Side-chain edits to a nanobody against a Bacteroidota N-acetyltransferase family protein

The target is an N-acetyltransferase family protein from Bacteroidota.

Target sequence: MKIRAATEKDLEAINNIYNQVIPYEMSTADMVPFTMEERLQWYKAYDRSSYPVFVADTGDEMAGYFSFSPYRPRRMAMRYTAEISYFIDENYRGRGTGSALMEHAINKAPEYKFKTLIAILLAHNEASIRLLEKFGFREWGRMPGVADFNGKERDHLYYGIRLRMG

Starting nanobody, numbered sequentially along the chain: QVQLQESGGGLVQAGGSLRLSCKASGIIFSDYVVTWYRQAPGKERELVALILTSGFTVTVDSVKGRFTISRDNVQNTVYLEMNNLKPEDTAVYYCNALNVNTDPEYWGQGTQVTVSS

Predicted starting complex, target first:
Amino acid sequence: MKIRAATEKDLEAINNIYNQVIPYEMSTADMVPFTMEERLQWYKAYDRSSYPVFVADTGDEMAGYFSFSPYRPRRMAMRYTAEISYFIDENYRGRGTGSALMEHAINKAPEYKFKTLIAILLAHNEASIRLLEKFGFREWGRMPGVADFNGKERDHLYYGIRLRMG
Amino acid sequence: QVQLQESGGGLVQAGGSLRLSCKASGIIFSDYVVTWYRQAPGKERELVALILTSGFTVTVDSVKGRFTISRDNVQNTVYLEMNNLKPEDTAVYYCNALNVNTDPEYWGQGTQVTVSS
């Protein structure tokens, strides 16, 4: 399994992985699958030389992906803070793929000038919390009831890490 | 069999220093993310510092500037240099090794650090 930067050729696999998790109401607040047109717009929303997407490539298929995005777009004071997102294909969960992507992303973050990484996730997503905590992320905030799945309110958590420079 | 052996714990007065060591056998530490955890009585185990396979380090805010993690590949050993120790640093310290590509996660048995006031 090789961790590499994504290209546009990877977007169908990325979209398939993301859309797997929507019905579980666990890993995303999106409630409707992304179309390929929406996925392309997502990819082009940010300069990927500055906010990369990494993929876990098994040679035959994609096991998962990891993305950086601006924490607050166009807020210059926050330009060194990135939001992270990551998703693992259902057939590759529990096999170290999430840890491999996270290690790679943290190792690369200083090359993109990121001093702070923030993950924003649903509070009942225990698997994602465990992964974040393994790599030194801590709960920095909890936003009560901000997601509503047809009357089921769910909290957001903000998990963060401060990366040492140098 | 894989073994992680912590050493260097003990009793120290506040303001003092200790150096913890974690020596590995059965694995090559340079292939592992190595993490120091601690667990104080009545508290959950918490991450203190880690070192990635690249040598990049992460240290939690509560010990930043006081604790330093490092790796010696020749001796297959990871260290935690603890300076300006405080009573709240009292805990059992555990070494953890994670190979992100092959799944196994290994734990040491722990070493006690006690900081008197």

All structures and binding outcomes here come from computed models of the complex, and none is measured.

Round 1 makes S54F in CDR2 and V100L in CDR3, and from what the model says, the pair likely diminishes binding greatly. In the starting design, Ser54 hydrogen-bonds to target Asn107, and Val100 rests against Ser99, Ala100 and Glu103 on the same target helix. Phenylalanine cannot make that side-chain bond, and leucine may crowd the helix, but the variant has no reliable placement to confirm either cause. The starting design remains the baseline.

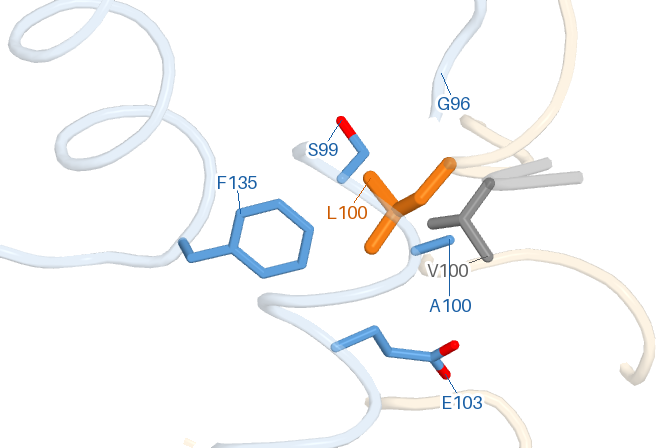
V100L laid onto the earlier pose near target Ser99, Ala100 and Glu103, with the old side chain gray, the new one orange and target residues blue. Each close-up shows one of several predicted models, with close polar atoms joined by dashes; the text goes by what most predictions agree on, which may be fewer bonds.

In round 2, the T53H variant shows much poorer predicted binding. Thr53 in CDR2 lies against target Glu103, with both a backbone and a side-chain hydrogen bond. The model cannot settle on a bound arrangement for the variant, perhaps because a rigid histidine ring cannot reproduce the geometry of the small hydroxyl.

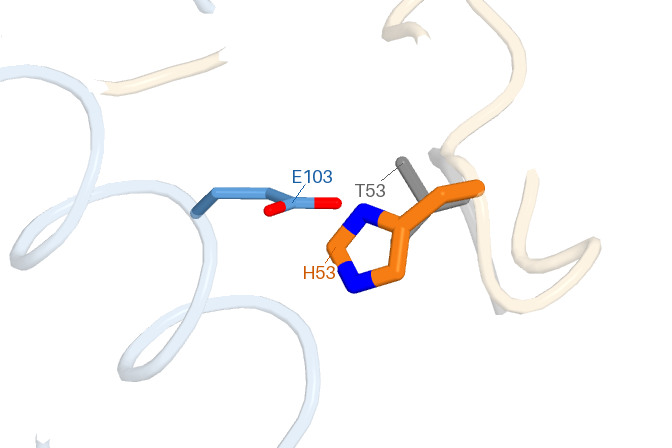
T53H laid onto the earlier pose beside target Glu103.

Where D103W and E105M are made in round 3, predicted affinity drops steeply. Both CDR3 residues sit at the fringe of the interface, binder Asp103 grazing target Gly94, Arg95 and Gly96, and binder Glu105 grazing target Lys134. With hydrophobic replacements, the nanobody's position becomes uncertain. The acids may offer useful charge attraction to the target's nearby arginine and lysine despite their light contact.

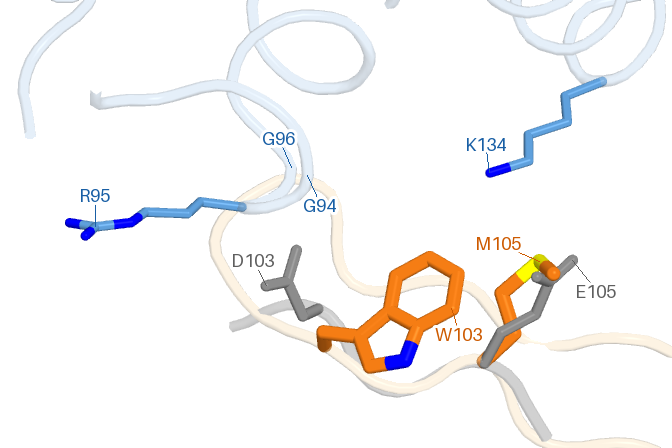
D103W and E105M with target Gly94, Arg95, Gly96 and Lys134.

Owing to V33T and V100D in round 4, the modelled complex weakens severely. Val33 in CDR1 and Val100 in CDR3 both touch target Glu103 in the baseline, and the variant yields no trustworthy contacts. An aspartate next to that glutamate would plausibly be repelled, although its effect cannot be separated from that of the more polar binder residue 33.

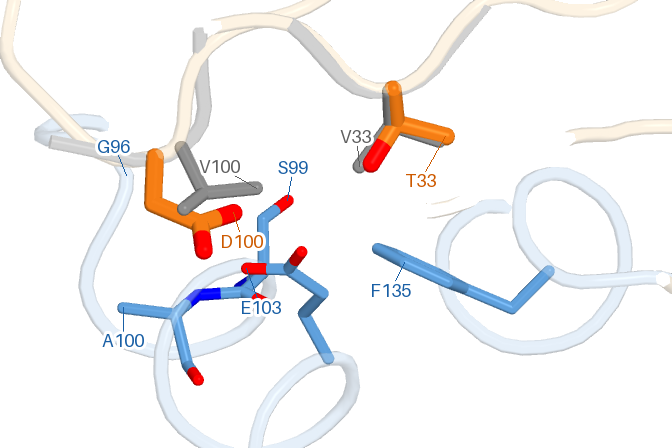
V100D and V33T laid onto the earlier pose near target Ser99, Ala100, Glu103 and Phe135.

Once S54N and V58Y are made in round 5, the nanobody is expected to grip the target far more loosely than the baseline does. These CDR2 edits alter the hydrogen bond from Ser54 to target Asn107 and the nonpolar contact between Val58 and target Ile161. Both replacements are larger and may not fit, but the model places the variant too uncertainly to tell.

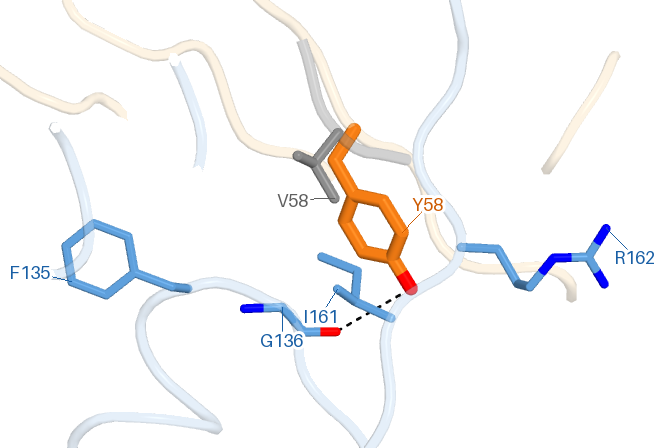
V58Y with target Phe135, Gly136, Ile161 and Arg162.

Round 6 makes T53R and V100T, which according to the model likely enhance binding. Binder Arg53 keeps the backbone hydrogen bond to target Glu103 and replaces threonine's side-chain bond with a salt bridge. Binder Thr100, similar in shape to valine, still sits against target Ser99, Ala100 and Glu103 and adds a hydrogen bond to the glutamate. Both edits suit an acidic partner, so either could account for the gain. Both enter the baseline.

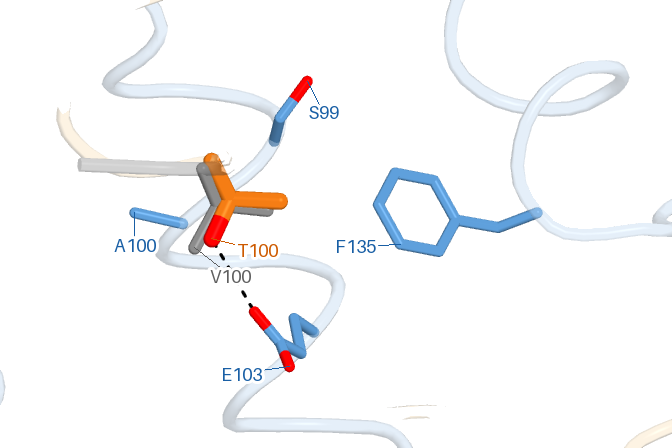
V100T with target Ser99, Ala100, Glu103 and Phe135.

In round 7, the variant carrying R53K and F56E shows far poorer computed binding. In the baseline, Phe56 of CDR2 covers a nonpolar patch formed by target Ile106, Pro110 and Leu163. The variant binds in a different orientation, where its Glu56 forms a salt bridge with target Lys134 and its Lys53 has no lasting partner, losing the link to target Glu103. A negative charge on the nonpolar patch may drive this shift.

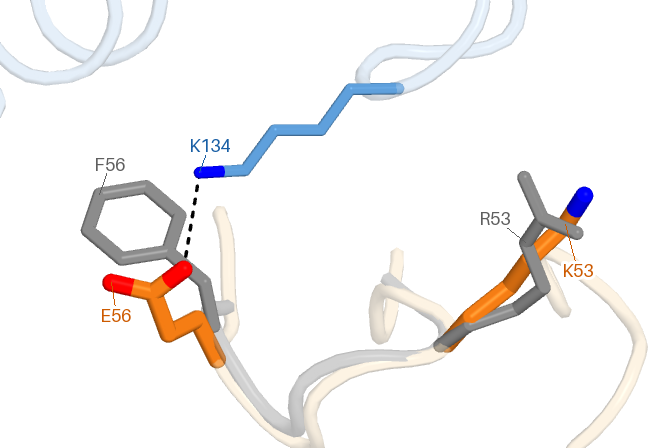
F56E and R53K with target Lys134, the old binder laid onto the new pose.

Where P104E is made in round 8, the nanobody's predicted affinity climbs. Neither proline nor glutamate at this CDR3 position touches the target consistently, so the contacts do not explain the gain. A change in loop flexibility or overall charge is possible. The edit is carried forward with T53R and V100T.

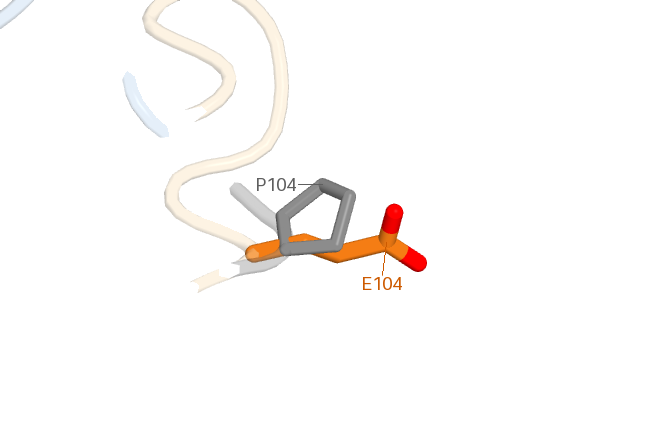
P104E, with no target residue near enough to be drawn.

Owing to T100K in round 9, the predicted complex weakens sharply. In the current baseline, binder Thr100 fits among target Ser99, Glu103 and Phe135, hydrogen-bonds to Glu103 and shares a backbone hydrogen bond with target Ala100. The lysine variant has no dependable binding mode. Its charge would complement the glutamate, so the result suggests that this site lacks room for a long side chain.

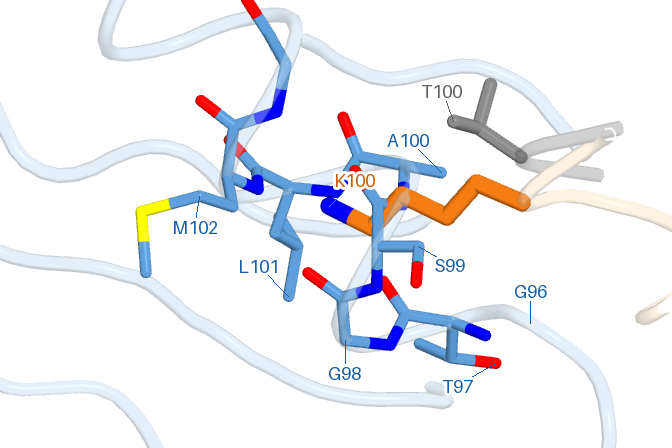
T100K laid onto the earlier pose along target residues Gly96 to Glu103.

Once R53Y and T57N are made in round 10, the nanobody is predicted to hold the target much more loosely than the baseline does. Tyrosine cannot retain the salt bridge from binder Arg53 to target Glu103, whereas Thr57 in CDR2 only brushes target Arg164. The lost charge pair is the more obvious suspect, but the edits come together and the variant's placement is unresolved.

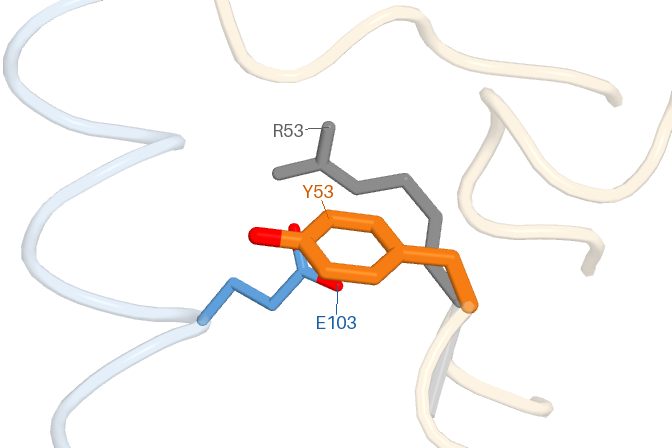
R53Y beside target Glu103.

Round 11 makes S54P and T57S, and the model indicates that they likely reduce binding by a wide margin. Proline removes the hydroxyl of binder Ser54, the hydrogen-bond partner of target Asn107, and restricts the CDR2 backbone. Serine at binder position 57 is a milder change near target Arg164. Proline therefore seems the likelier cause, though no reliable structure is available to check this.

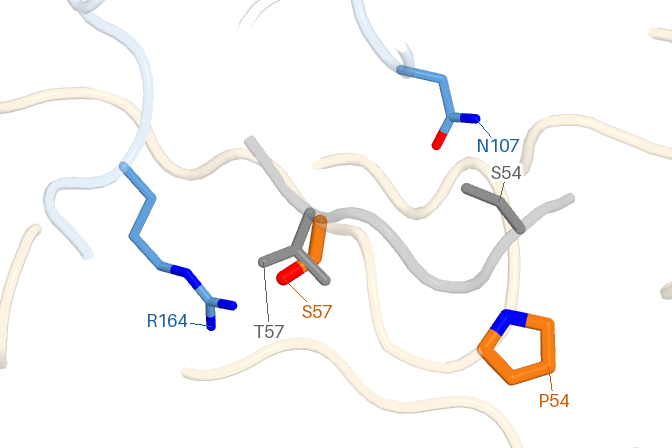
S54P and T57S laid onto the earlier pose with target Asn107 and Arg164.

In round 12, the variant with V33L and L50E shows much worse modelled binding. Binder Val33 normally touches target Glu103, and Leu50 in CDR2 lies against target Phe135. The variant finds no well-defined position on the target. Burying a carboxylate against an aromatic ring is probably costly, and the larger binder residue 33 may add crowding.

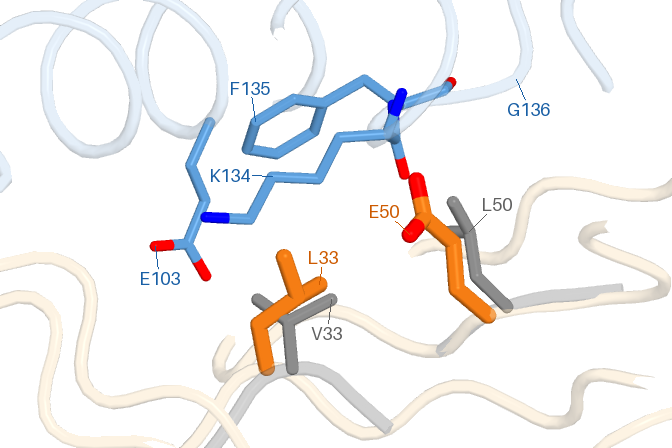
L50E and V33L with target Glu103, Lys134, Phe135 and Gly136.

Where R53K and N101W are made in round 13, predicted affinity is roughly preserved. Binder Lys53 retains the backbone hydrogen bond and salt bridge to target Glu103, which points to F56E as the more probable cause of the loss in round 7. In CDR3, Asn101 only skims target Arg95, Gly96 and Ala100, while Trp101 lies against target Met1, Ile3 and Ala100. Binder Thr100 meanwhile loses contact with target Phe135, possibly offsetting the new packing. Neither edit is kept.

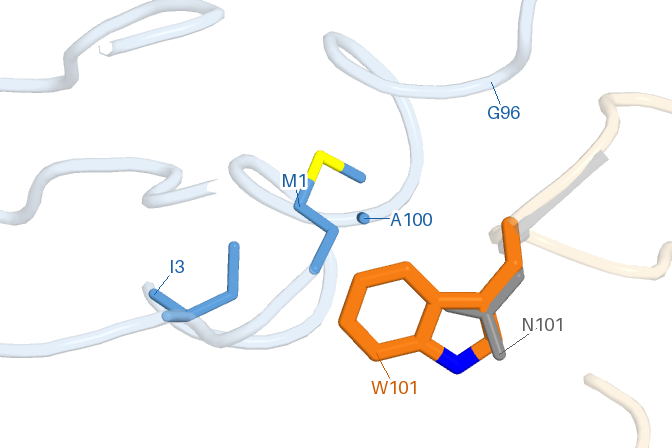
N101W with target Met1, Ile3, Gly96 and Ala100.

Owing to L50D alone in round 14, the computed complex becomes far weaker. A short acid replaces the leucine that meets target Phe135, and the model no longer locates the nanobody with confidence. This isolates a large loss at binder position 50 and supports the inference from round 12 that the site needs a nonpolar side chain.

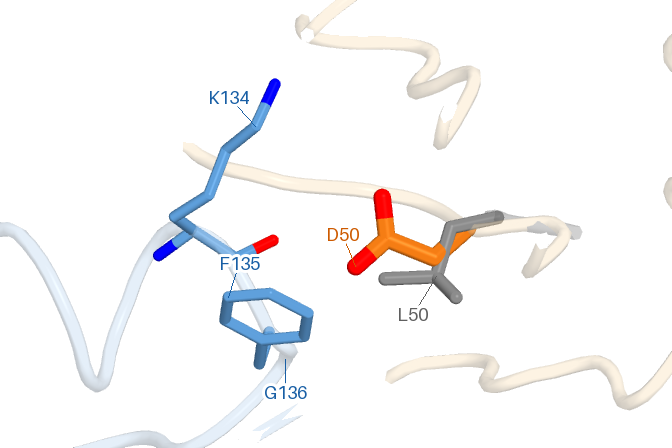
L50D with target Lys134, Phe135 and Gly136.

Once T35Y and L98E are made in round 15, the expected grip on the target is far looser than the baseline's. In CDR1, Tyr35 reaches target Lys134, where threonine has no regular contact. In CDR3, Glu98 exchanges leucine's packing against target Phe135 for a salt bridge with the same lysine. Binder Thr100 gains packing against target Ala100 but loses it against Glu103 and Phe135, and framework Leu47 loses target Gly136. The new contacts apparently cannot compensate for the disturbed packing around target Phe135.

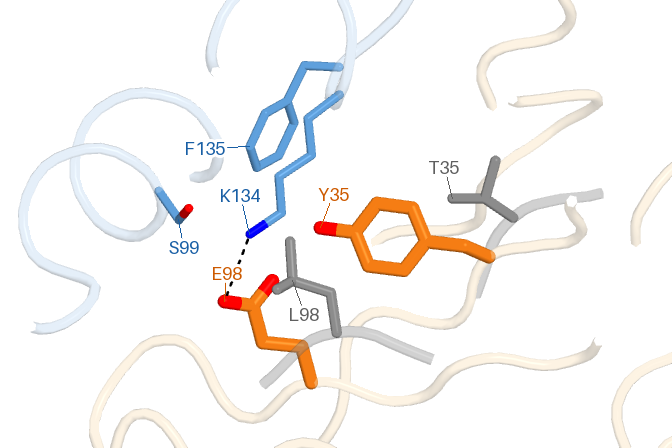
L98E and T35Y with target Ser99, Lys134 and Phe135.

Round 16 makes T57P and T100V, and by the model's account they likely enhance binding greatly. Binder Pro57 gives up threonine's faint contact with target Arg164. The restored Val100 sits against target Ser99, Ala100 and Glu103 without threonine's hydrogen bonds, and binder Asp103 gains a hydrogen bond to the backbone of target Gly96. Proline may stiffen CDR2 favorably, or valine may seat CDR3 better, but neither effect is isolated. Both edits join the baseline.

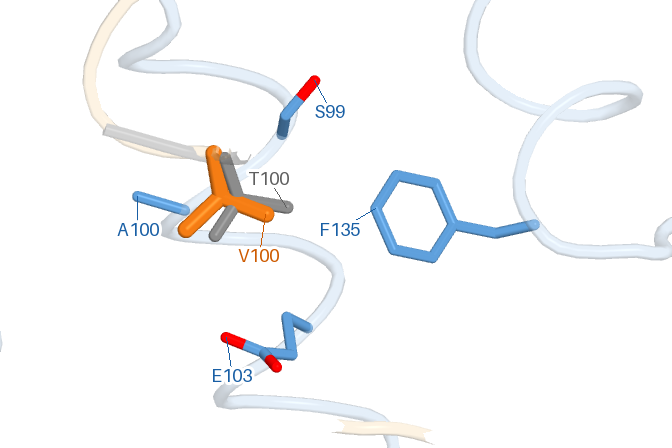
T100V with target Ser99, Ala100, Glu103 and Phe135.

In round 17, the F56R variant shows essentially unchanged predicted binding. Binder Phe56 contacts target Ile106 and Pro110, whereas Arg56 lies along Asn107 and Pro110 and hydrogen-bonds to the asparagine's backbone and side chain. Binder Val33 also picks up target Phe135. Arginine's long side chain appears to preserve some packing while its polar end makes up the rest. The baseline keeps Phe56.

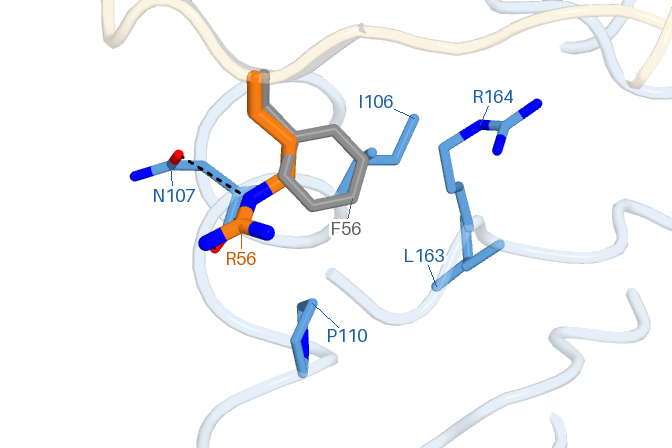
F56R with target Ile106, Asn107, Pro110, Leu163 and Arg164.

Where R53Y and L98A are made in round 18, modelled affinity falls steeply. Tyrosine again removes the charge that pairs with target Glu103, and alanine cuts away most of binder Leu98, which rests against target Lys134 and Phe135. The variant has no credible bound arrangement, and either loss could be responsible. The baseline is unchanged.

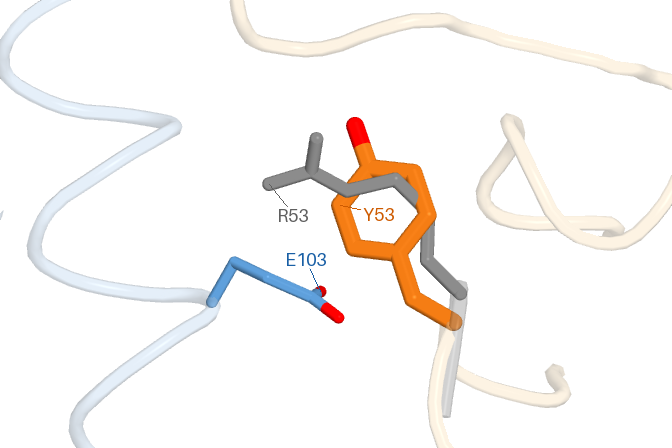
R53Y next to target Glu103.

The best design overall is the round 16 baseline, which differs from the start by T53R, T57P and P104E. It is predicted to bind far better than the starting nanobody, and its interface is modelled with confidence.

Final sequence: QVQLQESGGGLVQAGGSLRLSCKASGIIFSDYVVTWYRQAPGKERELVALILRSGFPVTVDSVKGRFTISRDNVQNTVYLEMNNLKPEDTAVYYCNALNVNTDEEYWGQGTQVTVSS

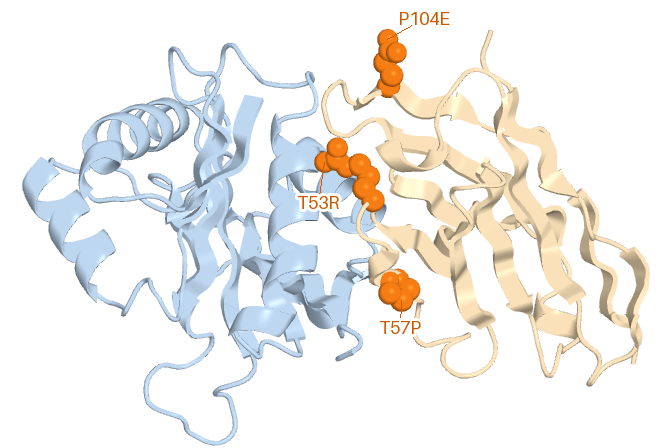
The whole final complex, with the target pale blue, the binder pale orange and the side chains that differ from the start as orange spheres.

The predictions favor a binder that surrounds target Glu103 and covers target Phe135 with nonpolar side chains. At the glutamate, they favor arginine at binder position 53, with lysine apparently tolerated, supported by Val33 and a compact, uncharged valine or threonine at position 100. At the phenylalanine, they favor binder Leu50 and Leu98. Binder Leu52, which is never edited, spans both sites.

Around this core, binder Ser54 hydrogen-bonds to target Asn107, and binder Leu47 and Val58 meet target Gly136 and Ile161, respectively. Binder position 56 accepts phenylalanine or arginine, both of which reach target Pro110. In the final model, binder Asp103 hydrogen-bonds to target Gly96 and Ser99 and pairs with Lys134, which argues for keeping it acidic. Binder Glu104 is favored without steady target contact, as is Pro57 in combination with Val100.

The predictions disfavor aspartate at binder position 50, histidine at 53 and lysine at 100, each tested alone. Paired edits also caution against acids at 56, 98 and 100, tyrosine at 53, and replacing Ser54. A new salt bridge to target Lys134 does not rescue predicted binding when it comes at the expense of existing nonpolar packing.